The target is nucleoside 2-deoxyribosyltransferase from a Chloroflexota bacterium.

Target sequence: MPKIYVAGPLFTEGQRWLLERVDAVCQKAGFETYLPHRDAGLFDRDSDSSFFFQQDLRQLQEAAAVVAVLNGDDVDSGTAWEMGYFYAVKGGPIVGYVHDTRKPHPRAQLNPMVVGSLHALVHDLEALAEVLAGLKKA

Starting nanobody, numbered sequentially along the chain: QVQLQESGGGLVQAGGSLRLSCAASGTSVKINYMGWYRQAPGKERELVAGINIRGITNYADSVKSRFTISRDNAKNTVYLQMNSLKPEDTAVYYCAAQEYSEGLTEYWGQGTQVTVSS

A model of the two together, with the target as the first chain:
């Protein structure tokens, strides 16, 4: 079963809630998922950062695709790193999700290195579901 | 459908070499990514080496410099040359392949045993 790595910032309750909704759409499309805060836990200042890095890296190495939440002024650095790693070693696919009222145009203010790695960029959960249905059809 | 056919495993003494092969059949589409994973008893499966369609490779730190992955894109076949084998390399080795041009799909071989005796 192909597994989707669900990437995005997870520092606030709102960020984690959005990632859980994105994760649910991936599961409804028929994919197994890895969701870092659900499956590895939350990093805090008492955590061993090497543990979280190795756990997430193992899951990226197993993953067949990445779905990345790109909301915010800049893409979260951990998310961008995960995207770059996955693109380099697996070649994709990476599906970007942006639903952020501060970004009224789909590609406004996204770094070209981020955009260039994407198989698709979507702006709502319905569009995400459509892209994932296309990826499931094999 | 796509089938992965593995070969080349077996028993070897420490310091020896093995070459694993994995051929993907049943598709006209070139495979985007092929790789080798291993699982020792009581341990989680881990990446050993991977190679994408452009020839970009990735290795686990524990096998870097000792193992070499290569591929023949015309045959959709991946090879793992395993040199300077150690008892800790003992595991079942799985071939995996991923593609997404006609939907996101992954394929796994049945596994081949590699046993390194001291």
């Amino acid at each position: 079963m192909p597994k989707i790595y669900v990437a995005g910032p997870l520092f606030t309750e709102g960020q984690r809630w959005l990632l859980e909704r994105v994760d649910a759409v991936c599961q409804k499309a028929g994919f197994e998922t890895y969701l870092p805060h659900r499956d590895a836990g939350l990093f805090d200042r008492d955590s061993d950062s090497s543990f979280f890095f190795q756990q997430d890296l193992r899951q990226l190495q197993e993953a067949a695709a990445v779905v990345a939440v790109l909301n915010g002024d800049d893409v979260d650095s951990g998310t961008a790193w995960e995207m770059g790693y996955f693109y380099a070693v697996k070649g994709g696919p990476i599906v970007g999700y942006v639903h952020d009222t501060r970004k009224p145009h789909p590609r406004a203010q996204l770094n070209p290195m981020v955009v260039g790695s994407l198989h698709a960029l979507v702006h709502d959960l319905e569009a995400l579901a459509e892209v994932l249905a296309g990826l499931k059809k094999a | 459908q796509v089938q992965l056919q593995e070969s080349g495993g077996g028993l070897v003494q420490a310091g020896g070499s093995l070459r694993l092969s994995c051929a993907a059949s049943g598709t006209s589409v070139k495979i985007n990514y092929m790789g080798w994973y291993r699982q020792a008893p009581g341990k989680e499966r881990e990446l050993v080496a991977g190679i994408n369609i452009r020839g970009i490779t990735n290795y686990a730190d524990s096998v870097k410099s000792r193992f070499t992955i290569s591929r023949d894109n015309a045959k959709n076949t991946v090879y793992l040359q395993m040199n300077s084998l150690k008892p800790e390399d003992t595991a079942v080795y799985y071939c995996a392949a991923q593609e997404y041009s006609e939907g996101l799909t992954e394929y796994w071989g049945q596994g081949t045993q590699v046993t390194v005796s001291s």

All structures and binding outcomes described here were computed, and none was measured.

The first design combined G103D, L104I and E106F in the nanobody's CDR3 and ranked far lower than the starting sequence. Originally, G103 had grazed the target's C-terminal end, and E106 had rested against target P2. Between them, L104 had nestled among target P2, F31, A64, P93 and L135, forming a backbone hydrogen bond with L135. The mutant could not be placed reliably, so the responsible mutation remained unknown.

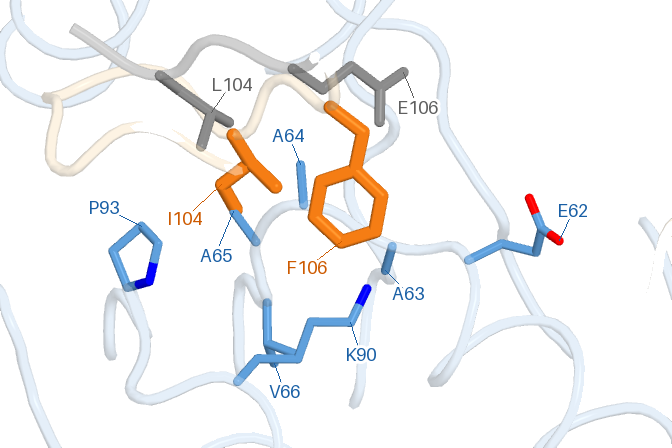
L104I and E106F overlaid on the earlier pose near target E62, A64, K90 and P93, with old side chains gray, new ones orange and target residues blue. Here and below, any dashes link polar atoms that lie close in one sampled model; a bond that most other predictions lack is treated as absent in the text.

Pairing Y33F in CDR1 with L104E also gave a far lower rank than the start. No dependable binding mode emerged. Phenylalanine removed the hydroxyl from a ring that had lain against target V89 and K90, while glutamate brought a charge to the hydrophobic patch around target F31 and L135. Burying that charge was the likelier penalty, although neither mutation was tested alone.

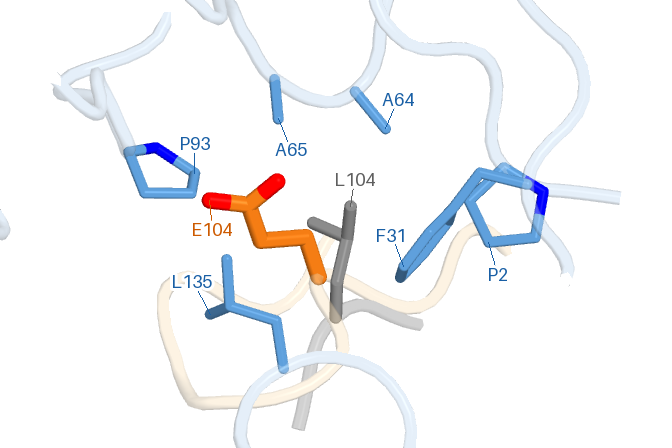
L104E overlaid on the earlier pose beside target P2, F31, P93 and L135.

A design carrying Y100I, G103N and L104I, all in CDR3, ranked far below the start. Binder Y100 had covered target G92 and P93 and hydrogen-bonded to the G91 backbone. Isoleucine offered neither a flat ring nor a hydrogen-bonding group, and losing G103 may have restricted the loop. Without a credible modelled complex, these remained inferences.

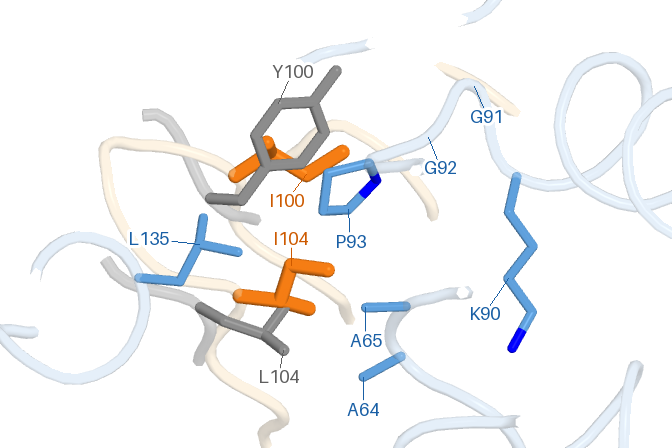
Y100I and L104I overlaid on the earlier pose near target G91, G92, P93 and L135.

With Y100W and T105Y, the nanobody ranked higher, and this design became the current lead. W100 gave up the hydrogen bond to target G91 but spread across G91, G92 and P93, where the glycines leave backbone exposed to a broad ring. Binder T105 had only brushed target P2, whereas Y105 reached K137 and A138, contacting both and hydrogen-bonding to their backbone. Either aromatic residue could have supplied the gain.

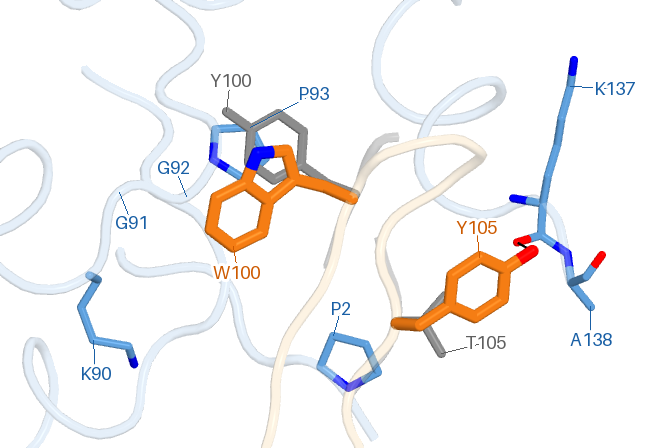
Y100W and T105Y with target G91, G92, P93, K137 and A138.

Adding Q98W and L104I in CDR3 raised the rank again, and both were carried forward. Binder Q98 had touched target A64 and hydrogen-bonded to K90 and the A63 backbone. Tryptophan traded those bonds for packing against E62, A64 and K90. I104 lost leucine's contact with A64 but kept the rest of the hydrophobic patch and the bond to L135.

Elsewhere, binder W100 gained a hydrogen bond to the A64 backbone and contact with K90, and binder W108 met E62, while binder N52 lost its bond to the A88 backbone. Better overall packing of CDR3 may have outweighed the lost polar contacts.

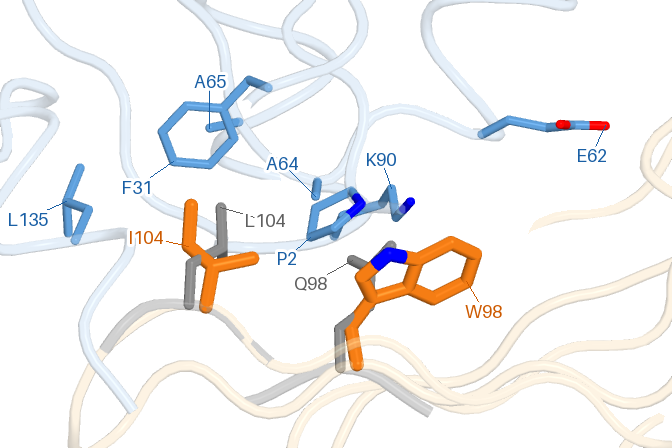
Q98W and L104I with target P2, F31, E62, A64, K90 and L135.

The combination of I104L and Y105P ranked far lower than the current lead. Its position on the target was uncertain. Leucine had been accommodated in earlier leads, which made proline the stronger suspect. It removed the ring that lay against target A138 and constrained the backbone immediately beside the hydrogen bond to target L135.

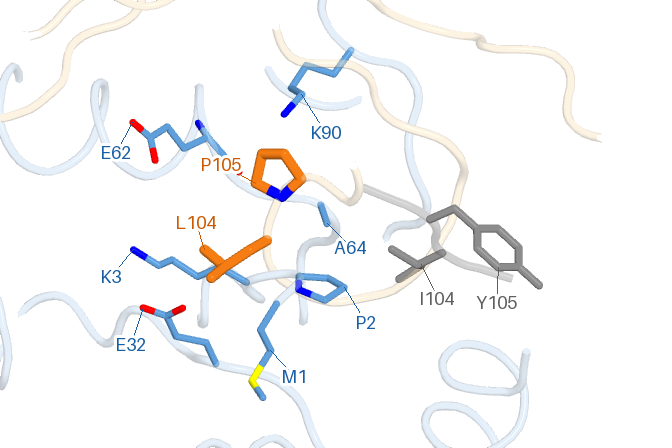
I104L and Y105P overlaid on the earlier pose near target M1, P2 and A64.

Introducing Y33N together with N58F in CDR2 sent the design far below the current lead. No trustworthy pose was found. Asparagine at binder position 33 offered much less surface to target V89 and K90, and phenylalanine could not reproduce the hydrogen bond from binder N58 to target Y85. Both changes plausibly weakened the predicted hold on this helix.

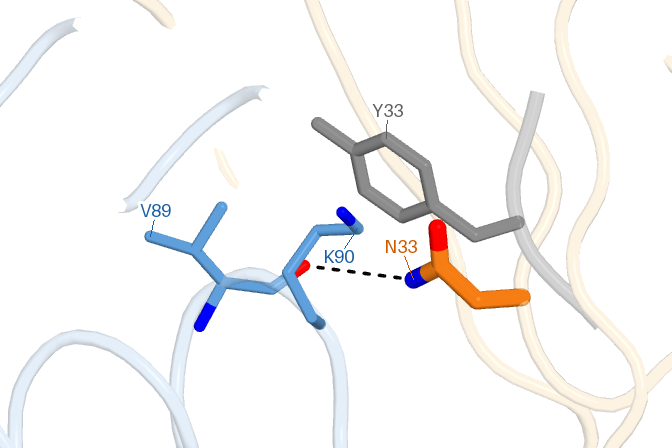
Y33N with target V89 and K90.

Next came I104Q and Y105M, which ranked far lower than the current lead. Glutamine put a polar amide where isoleucine had met target P2, F31, P93 and L135, and flexible methionine replaced the ring against target A138. The complex was too uncertain to interpret, but a poor match to the hydrophobic patch was a reasonable explanation.

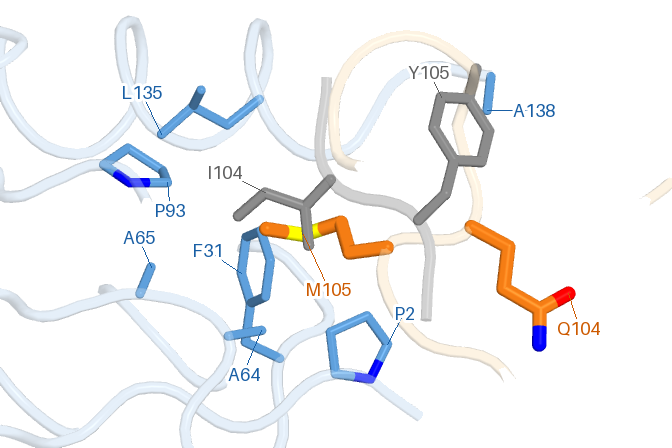
I104Q and Y105M overlaid on the earlier pose near target F31, P93, L135 and A138.

The design with N52I and N58W in CDR2 and W100I in CDR3 likewise ranked far lower. It had no well-defined placement. Binder N52 had been only marginally in contact, but the other mutations altered established interactions. Bulky tryptophan replaced the small amide bonded to target Y85, and isoleucine removed both the ring over target K90 to P93 and its bond to A64.

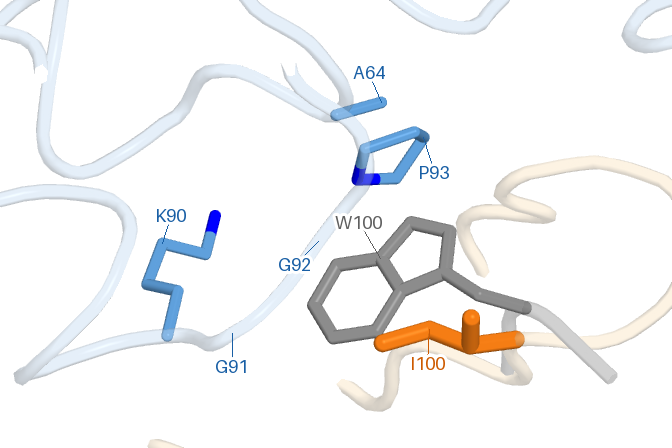
W100I overlaid on the earlier pose with target A64, K90, G91, G92 and P93.

W100F and I104L together ranked lower than the current lead. F100 still covered target G91, G92 and P93, but it lost K90 and, lacking the indole NH, the hydrogen bond to A64. Binder L104 added contacts with A64 and A65, and binder N52 regained its bond to A88. These gains apparently did not compensate, suggesting value in the tryptophan and isoleucine as a pair.

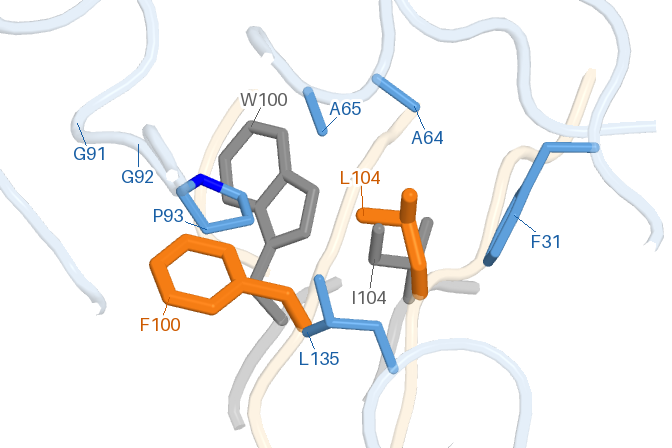
W100F and I104L with target A64, A65, G91, G92 and P93.

A higher rank followed from S28I in CDR1, I56V in CDR2 and E99D in CDR3, and all three entered the current lead. Binder positions 28 and 99 made no persistent target contact before or after, and V56 skimmed target A88 just as isoleucine had. Binder W98 even lost its contact with E62. The contacts did not explain the improvement.

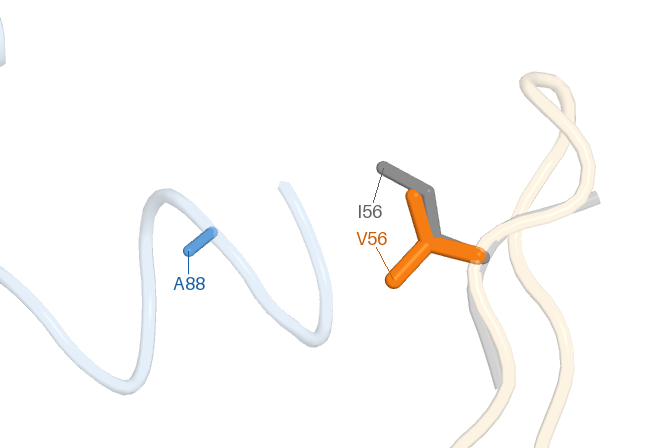
I56V beside target A88.

Combining I53R and V56I in CDR2 with I104L lowered the rank relative to this new lead. Neither R53 nor I56 engaged the target consistently. Binder L104 again reached target A64 and binder W98 recovered E62, but binder W100 lost its hydrogen bond to A64. Leucine may have competed with W100 for room there, although its effect was not isolated.

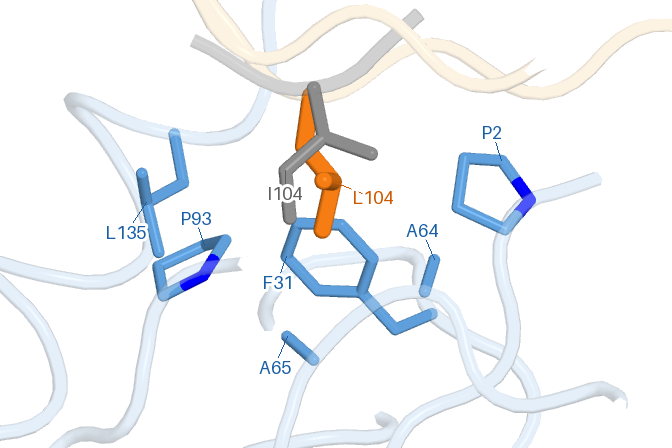
I104L with target P2, F31, A64, P93 and L135.

A design bearing Y33L and N58Y ranked far lower than the current lead. The prediction settled on no convincing arrangement. Leucine kept hydrophobic character but removed the ring against target V89 and K90. Tyrosine could still form hydrogen bonds, yet was probably too long to reproduce binder N58's geometry with target Y85.

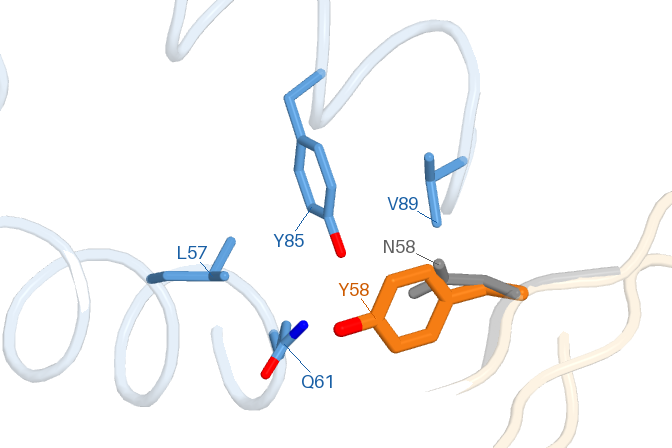
N58Y overlaid on the earlier pose near target L57, Q61, Y85 and V89.

G103I with I104V also fell far below the current lead. Binder I103 gained packing against target L135 and K137. The shorter V104, however, kept only P2 and L135, including the backbone bond, and no longer reached F31 or P93. Binder Y105 also lost A138. New contacts at the edge seemingly could not make up for an underfilled hydrophobic patch.

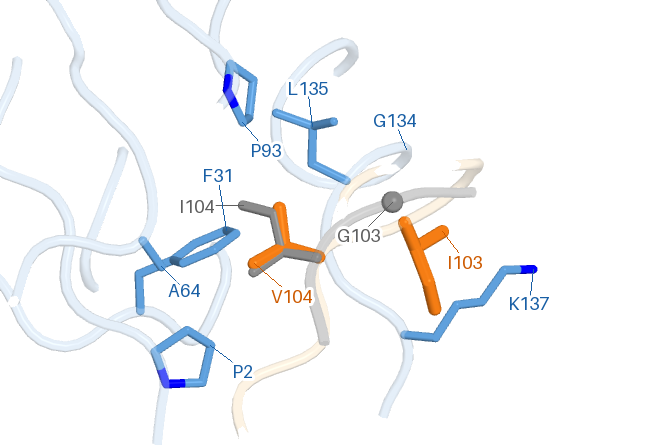
G103I and I104V with target P2, F31, P93, L135 and K137.

The mutations N58E, G103N and Y105W produced a design that ranked lower than the current lead. Binder E58 kept the interactions with target Y85 and V89 and added a hydrogen bond to Q61. N103 bonded to the target's G134 backbone, and W105 retained A138. Among other shifts, binder W100 picked up H119 but lost K90 and its bond to A64, and binder E44 lost packing against R58. Disturbing W100 may have cost more than the new bonds returned.

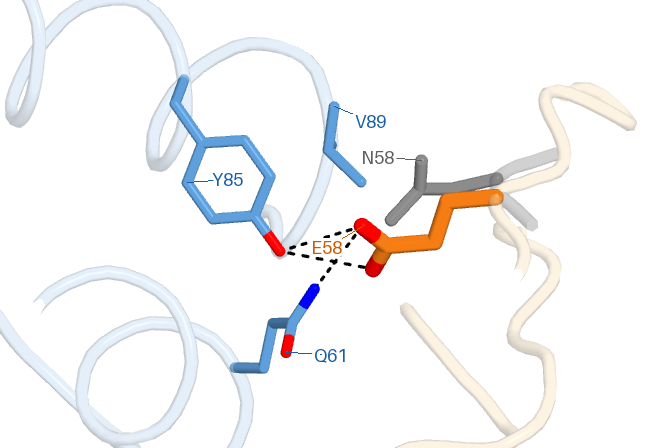
N58E with target Q61, Y85 and V89.

The best design overall therefore carried S28I, I56V, Q98W, E99D, Y100W, L104I and T105Y. It ranked far higher than the start, and its interface was predicted with confidence.

Final sequence: QVQLQESGGGLVQAGGSLRLSCAASGTIVKINYMGWYRQAPGKERELVAGINIRGVTNYADSVKSRFTISRDNAKNTVYLQMNSLKPEDTAVYYCAAWDWSEGIYEYWGQGTQVTVSS

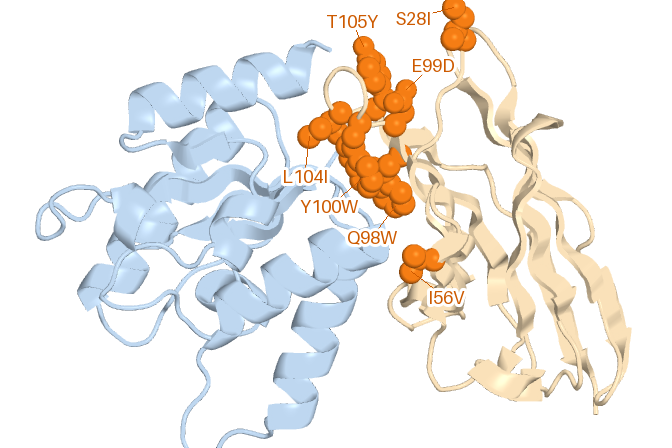
The final complex, with the target pale blue, the nanobody pale orange and side chains that differ from the start as orange spheres.

For this target, the predictions favor an aromatic, hydrophobic CDR3. They favor tryptophan at binder position 98 against target A64 and K90, and another at 100 to cover K90 to P93 and hydrogen-bond to A64. Isoleucine at 104 fills the patch formed by target P2, F31, P93 and L135, flanked by glycine at 103 and tyrosine at 105. Outside CDR3, they favor keeping binder Y33 against V89 and K90 and the small, polar N58 beside Y85. The framework also contributes, with Y37 and L47 at target Q61 and salt bridges from E44 to target R58 and R45 to target E62.

The predictions argue against polar, charged or shorter side chains at binder position 104, isoleucine at 100, proline at 105, aromatic bulk at 58, and replacing Y33 or G103. Because mutations were always made in groups, each of these preferences is an inference from the combinations tried.